Scientist: The target is bacterial ribosome hibernation promoting factor: MNLTISGHHLEVTPALRSYVTSKLDRVTRHFDQVVDVKVLLSVENKQEKDKRQRAECRIGVKGNDLFAESAHEDLYAAVDELVDKLDRQVAKHKEKLQSHDRAAAKHLM

The starting design is a 64-residue minibinder: MEEYRRRKAELEREAQRLLRLAEQTDDEREQERLQRQIGRLLDEQQRVFQEQREEEEEARRRSQ

Computed backbone of the complex, before any changes:
Amino acid sequence: MNLTISGHHLEVTPALRSYVTSKLDRVTRHFDQVVDVKVLLSVENKQEKDKRQRAECRIGVKGNDLFAESAHEDLYAAVDELVDKLDRQVAKHKEKLQSHDRAAAKHLM
Amino acid sequence: MEEYRRRKAELEREAQRLLRLAEQTDDEREQERLQRQIGRLLDEQQRVFQEQREEEEEARRRSQ
């Protein structure tokens, strides 16, 4: 798995990189179709100060991408919310594949 | 400038220490507690970085 973590207007330190990697490992550990994972952490100049920390993630799977984003006043909270959203996206993607398999089997009838 | 650098380094060292401790801990409740502590340190480190950026930006404007 190729993991890339980038920052816009914030410093991605070794500790921050390790923290994010640890959180994402739980999402991707049992999803063997993952090709790469790209995370962008940024500070945005928004009027609402409590939503200035932003986290985005794109998970590359064979043939498509999964995407989630979050914003909070704290980077820790933004990352936690991002991980929760990614978990739901992975579950939704797995269910879509199962539904496609059922449709294909029905067609053979 | 040196003050910001020193504070960020202190926070980085402490976060790395807690990360190593979390790797050695088998108790899930303790791991969650350590992860929350690490998150707070990283939030503080980011605040220091943002303060440095704001101060440097203001100084640039004054020099114009």

Where do they meet?

Colleague: Two binder helices lie against the target's loop from H9 to T13, the following helix bearing A15, L16 and Y19, and a neighbouring patch at D74, L75 and Y76. The structures are computed rather than measured, as is every verdict on whether a swap strengthens, weakens or maintains binding. Each step modifies the incumbent, the best design so far.

Scientist: What happens with Q35->M/R53->H, in the binder's second helix?

Colleague: Q35 rests against target Y19, and R53 against target H9. The pair ranks better and becomes the incumbent. M35 keeps the Y19 contact and reaches target K23, while H53 has no steady partner. Methionine plausibly suits the aromatic ring and the lysine's hydrocarbon stem, though neither swap is tested alone.

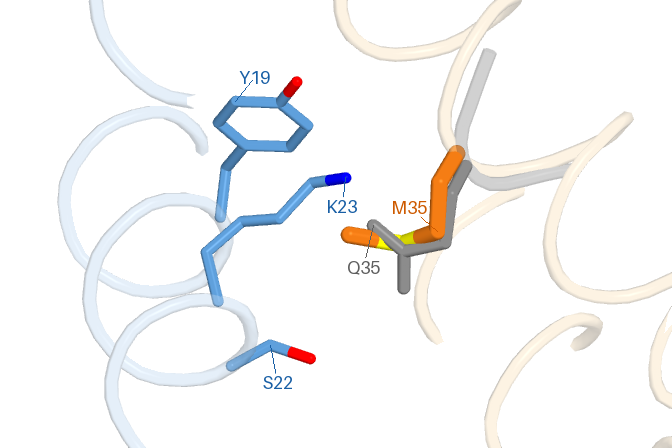
Q35->M beside target Y19, S22 and K23, with the old side chain gray, the new one orange and target residues blue. Here and below, any dashes link polar atoms that lie close in one sampled model; only those that persist from model to model count as bonds in the text.

Scientist: And K8->T/E12->R, in the first helix?

Colleague: K8 only grazes target E11. E12 lies against target P14 and A15, hydrogen-bonding to T13 and the A15 backbone. Predicted affinity falls sharply, and no reliable bound arrangement emerges. Exposed backbone NH groups at the start of a helix welcome a carboxylate, so arginine is the likelier culprit.

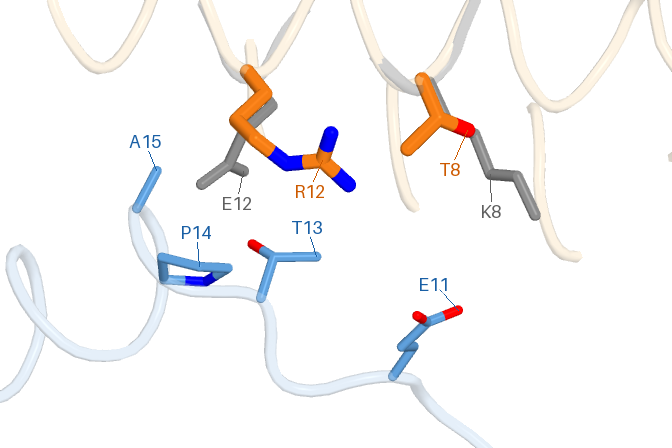
K8->T/E12->R laid onto the earlier design's pose, near target E11, T13, P14 and A15.

Scientist: What about I38->D/D43->T?

Colleague: I38 touches target Y19. D43 sits against target D74, L75 and Y76 and bonds to the L75 backbone, putting two negative charges close together. Predicted binding is essentially unchanged, so the incumbent stays. D38 still meets Y19 and T43 keeps the backbone bond. Losses elsewhere, including binder Q50's bond to the target H9 backbone, may offset any relief of repulsion.

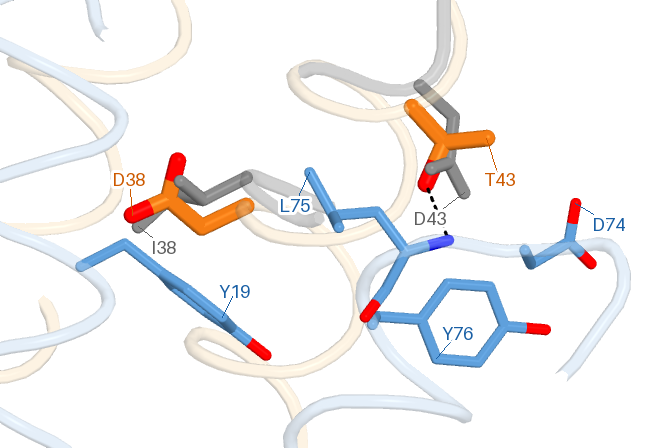
I38->D/D43->T with target Y19, D74, L75 and Y76.

Scientist: Suppose the only swap is D43->S, at that aspartate beside target D74.

Colleague: It ranks about the same and is not kept. Serine hydrogen-bonds to target D74 and the Y76 backbone. That looks locally favorable, but contacts with target H9, T13 and P14 are lost elsewhere, perhaps cancelling the benefit.

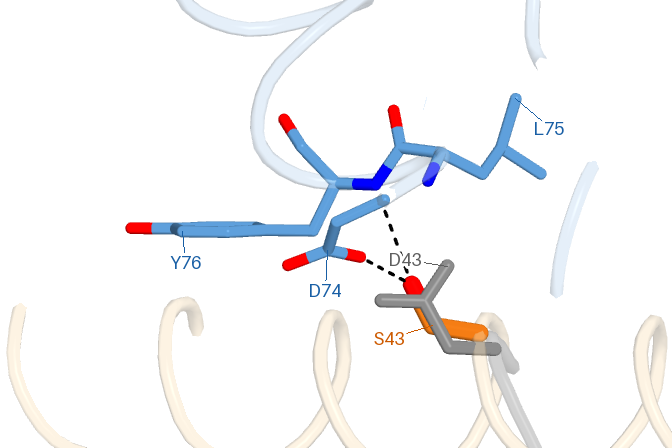
D43->S with target D74, L75 and Y76.

Scientist: How does A15->M/Q16->E/L42->Y fare?

Colleague: Binder A15 brushes the target's own A15, Q16 rests on it, and L42 nestles against target A15, L16 and Y19. This step ranks far worse, with no dependable model of the complex. Tyrosine may be too bulky for the leucine's space, but the other swaps could also contribute.

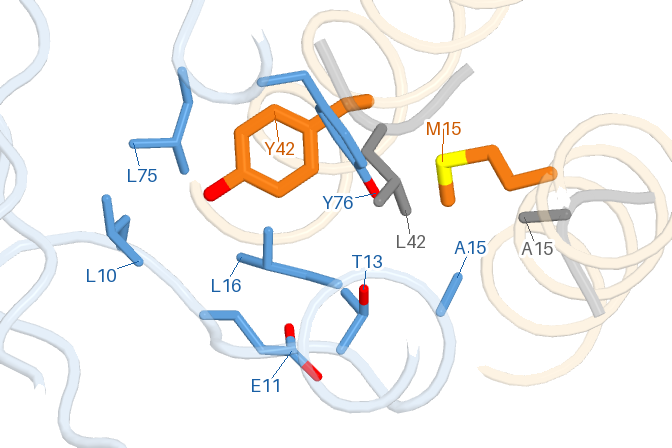
A15->M/L42->Y amid target residues including A15, L16 and L75.

Scientist: And E12->F/L19->A/D43->Y?

Colleague: E12 bonds to target T13 and the A15 backbone, L19 covers target A15 and S18, and D43 bonds to the target L75 backbone. Predicted binding is greatly reduced, and the binder cannot be placed with confidence. Phenylalanine cannot replace the glutamate's hydrogen bonds, which is one possible cause, alongside lost packing at 19 and crowding at 43.

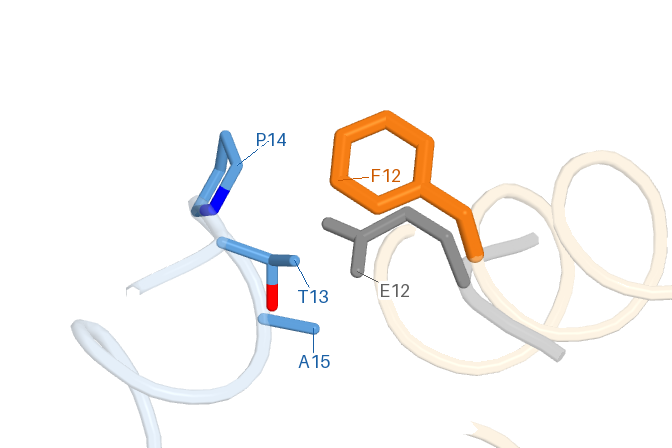
E12->F with target T13, P14 and A15.

Scientist: What does E12->D/D43->S do to those bonds with target T13, A15 and L75?

Colleague: Predicted affinity falls. D12 retains only the T13 bond, and S43 bonds to target D74. Since the serine alone is neutral, the shorter acid is probably responsible, reaching the start of the target helix less well.

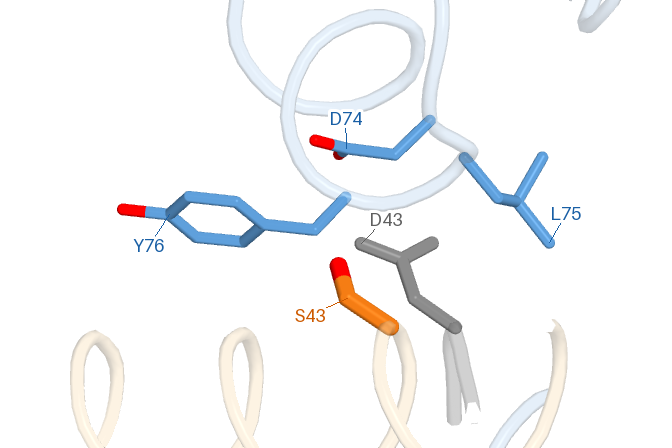
The D43->S swap of this pair, with target D74, L75 and Y76.

Scientist: What about Q45->S?

Colleague: Q45 leans on target T13 and hydrogen-bonds to it. The variant ranks level with the incumbent, which stays. Serine makes no lasting target contact, suggesting that the glutamine's bond adds little overall.

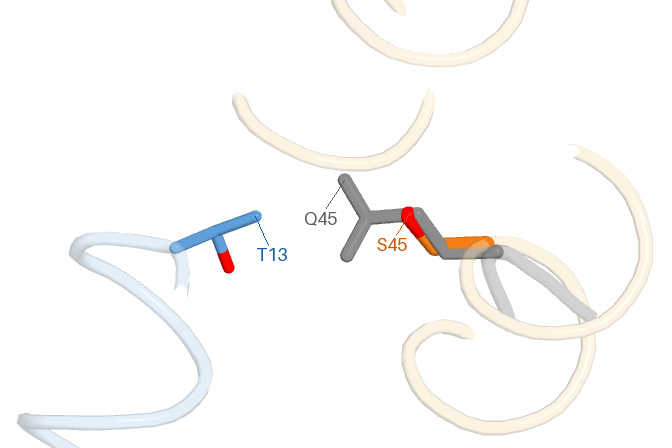
Q45->S beside target T13.

Scientist: And F49->Y, one helical turn along?

Colleague: F49 lies against target E11. Predicted binding is about unchanged, and the swap is set aside. Tyrosine touches target L10 and E11, so the ring presumably does the work with or without a hydroxyl.

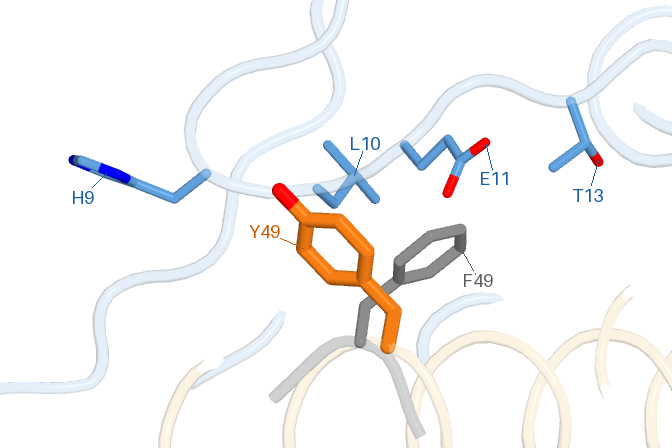
F49->Y with target H9, L10, E11 and T13.

Scientist: How does D43->T do by itself, replacing the acid next to target D74?

Colleague: Predicted affinity holds about steady, leaving the incumbent in place. Threonine touches D74 and preserves the bond to the target L75 backbone, while some packing on target T13 and P14 disappears. Removing the charge is apparently not enough for a gain.

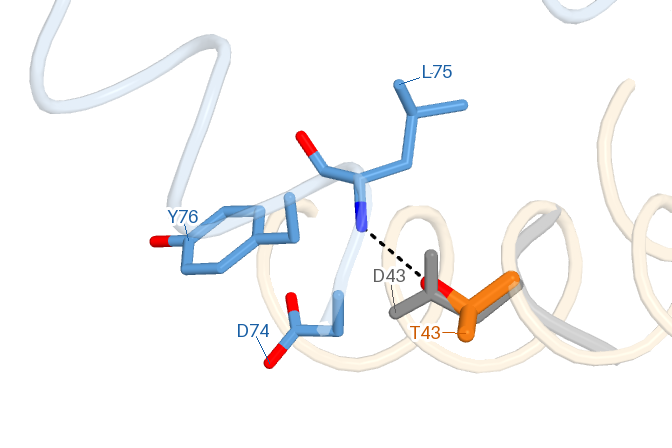
D43->T with target D74, L75 and Y76.

Scientist: What about Q45->Y, at the glutamine that bonds to target T13?

Colleague: Predicted affinity rises, making this the incumbent. Y45 lies across target E11 and T13 and hydrogen-bonds to E11, while binder E12 trades packing on target P14 for T13. The broad ring probably covers this loop in a way neither glutamine nor serine can.

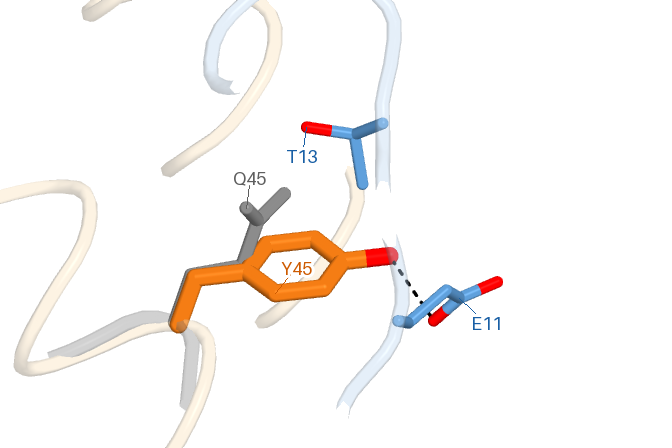
Q45->Y with target E11 and T13.

Scientist: From there, what comes of L42->V/Q46->T/F49->Y?

Colleague: L42 contacts target A15, L16 and Y19. Q46 touches target L10 and bonds to the E11 backbone, and F49 covers both those residues. The variant ranks far worse and yields no trustworthy pose. F49->Y is tolerated on the previous incumbent, so suspicion falls on the valine, the threonine or their combination.

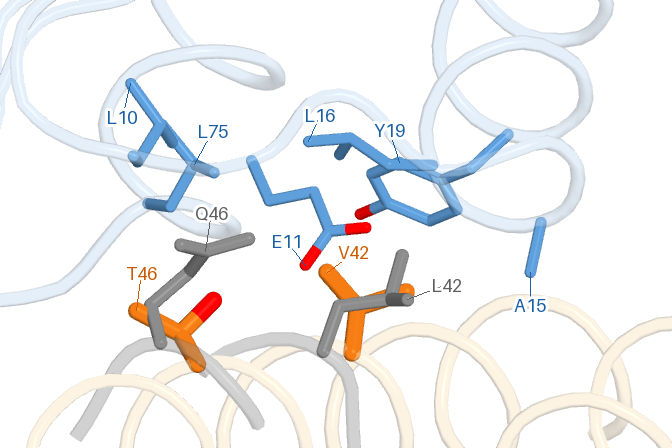
L42->V/Q46->T amid target residues including L10, E11, A15 and L16.

Scientist: And just L42->V/F49->Y, facing the same target helix and loop?

Colleague: That ranks about even with the incumbent and is not adopted. V42 holds target A15 and L16 but gives up Y19, and Y49 stays on target L10 and E11. The only difference from the preceding step is position 46, so Q46->T is damaging in this setting, probably because threonine cannot reach the target backbone.

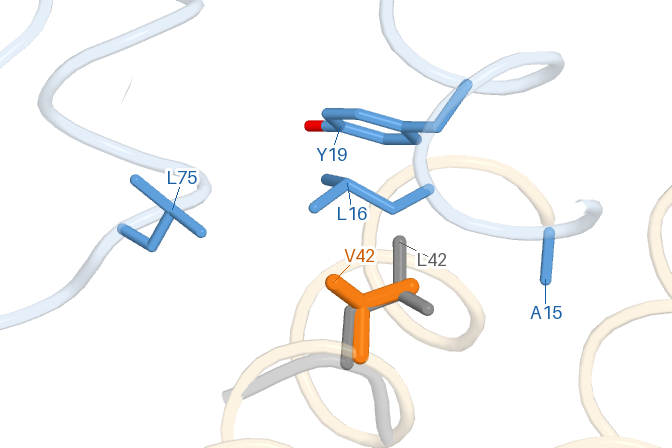
L42->V with target A15, L16, Y19 and L75.

Scientist: What about L42->V/Q46->T/R47->H?

Colleague: L42 sits on the target helix, Q46 bonds to the target E11 backbone, and R47 skims target D74. Predicted binding is strongly reduced. V42 retains only target L16, H47 has no stable partner, and T46 merely brushes target L10, Q53 and L75. The missing backbone bond again looks the likeliest cause.

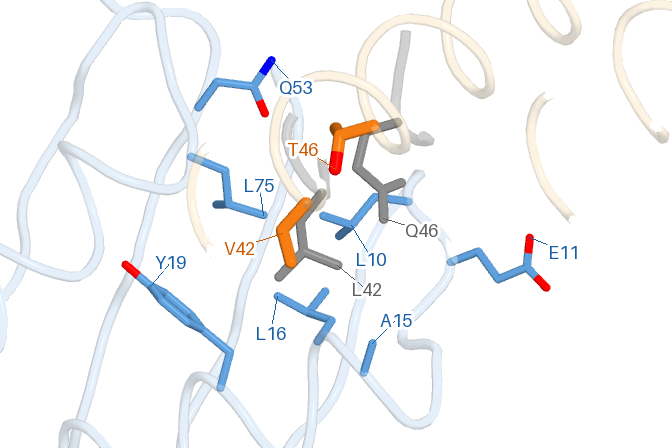
L42->V/Q46->T near target residues including L10, E11, L16 and Q53.

Scientist: And E12->R alone?

Colleague: E12 packs against target T13 and A15, bonding to the former and to the latter's backbone. Predicted affinity falls steeply, with no convincing bound structure. This swap is therefore sufficient for the loss, presumably because arginine brings a positive charge and hydrogen-bond donors where the target needs an acceptor.

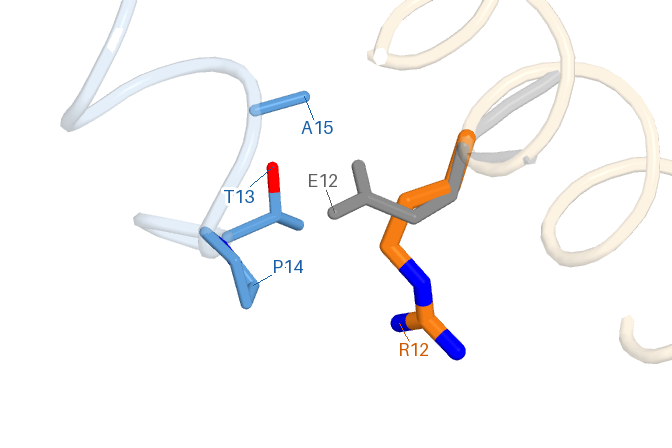
E12->R laid onto the earlier design's pose, with target T13, P14 and A15.

Scientist: How does E12->D fare against those same target partners?

Colleague: It ranks worse, though less drastically than arginine. D12 keeps the bonds to target T13 and the A15 backbone but loses the packing against both. Charge alone seems insufficient, and glutamate's extra methylene probably gives a closer fit.

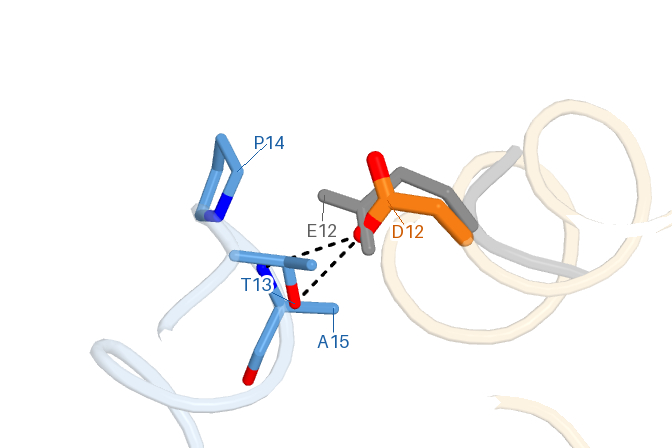
E12->D with target T13, P14 and A15.

Scientist: What happens with I38->A/L42->V/D43->S?

Colleague: I38 touches target Y19, L42 touches target A15, L16 and Y19, and D43 bonds to the target L75 backbone beside D74. Predicted binding is improved, and all three swaps enter the incumbent. A38 loses steady contact, V42 keeps A15 and L16, and S43 bonds to the backbones of target L75 and Y76. Binder L19 now reaches target Y19 and binder M35 reaches target S22, although binder K8 loses its salt bridge to target E11. Smaller side chains may let the helices settle differently, without the acid's repulsion. No single swap earns the credit: the valine and serine appear in earlier neutral variants, and the alanine is never tested alone.

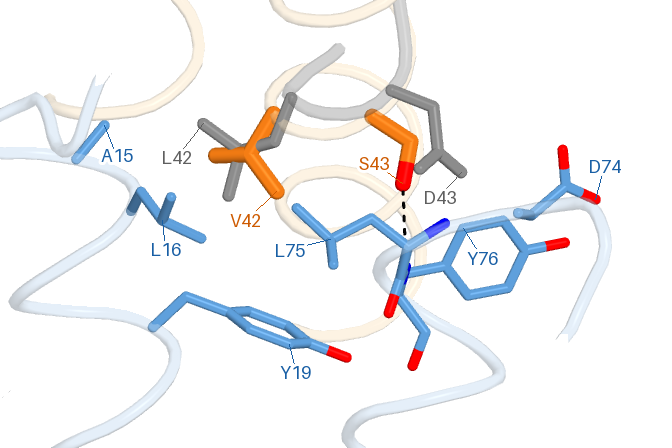
L42->V/D43->S with target A15, L16, Y19, D74, L75 and Y76.

Scientist: And R40->M?

Colleague: R40 lies against target Y76. Predicted affinity hardly moves, so arginine stays. Methionine meets the same ring, suggesting that this contact depends on a long side chain more than on charge.

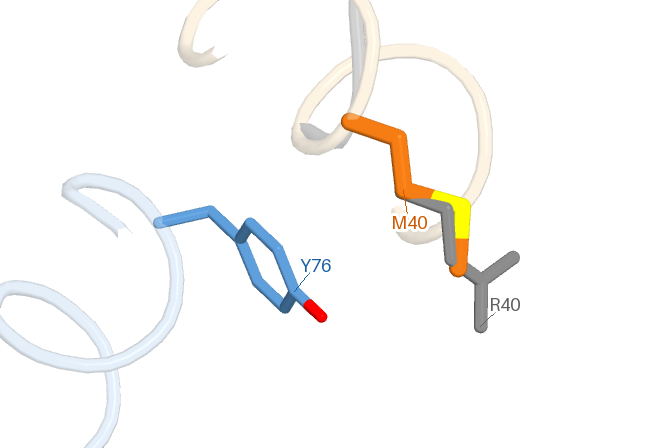
R40->M beside target Y76.

Scientist: What about R47->H/F49->Y?

Colleague: R47 now forms a salt bridge with target D74, and F49 covers target L10 and E11. Predicted binding is effectively unchanged, and neither swap is kept. H47 hydrogen-bonds to D74 and Y49 preserves the packing, so each seems an adequate substitute. That also points toward Q46->T as the trouble in the earlier H47 variant.

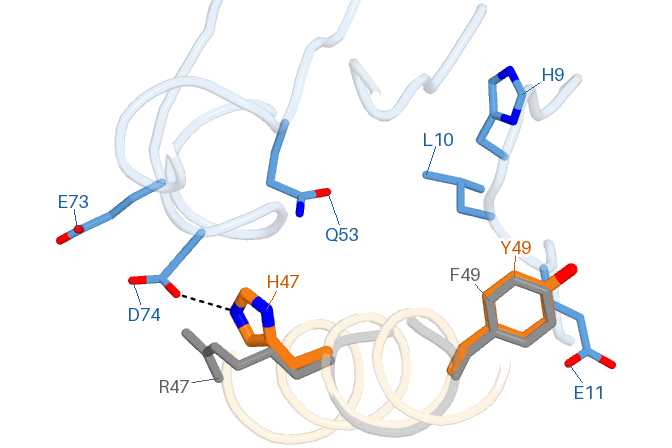
R47->H/F49->Y amid target residues including L10, E11 and D74.

Scientist: Which design is best overall?

Colleague: The one carrying Q35->M/I38->A/L42->V/D43->S/Q45->Y/R53->H, which ranks far better than the start and has a confidently predicted interface: MEEYRRRKAELEREAQRLLRLAEQTDDEREQERLMRQAGRLVSEYQRVFQEQHEEEEEARRRSQ

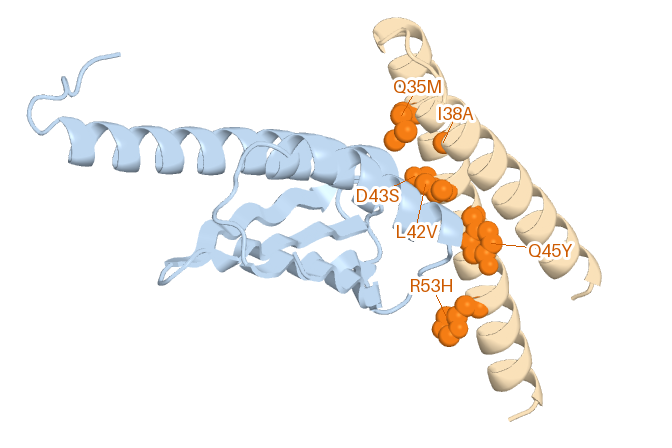
The final complex, with the target pale blue, the binder pale orange and side chains that differ from the start as orange spheres.

Scientist: So what does this target want from a binder?

Colleague: The predictions favor polar side chains that reach its backbone. Glutamate at binder position 12 engages target T13 and the A15 backbone, and glutamine at 46 bonds to the target E11 backbone. Around them, they favor aromatic cover for the target loop, with tyrosine at 45 and either phenylalanine or tyrosine at 49.

Along the target helix, the favored surface is hydrophobic, with binder L19 and M35 on target Y19. Small residues at binder positions 38, 42 and 43 help as a set, with serine meeting the backbone of target L75 and Y76. Binder position 40 accepts arginine or methionine, and 47 accepts arginine or histidine facing target D74.

The predictions argue against shortening binder E12, reversing its charge, or putting threonine at 46. Bulky aromatics at 12, 42 and 43 are also suspect, although each appears only alongside other swaps.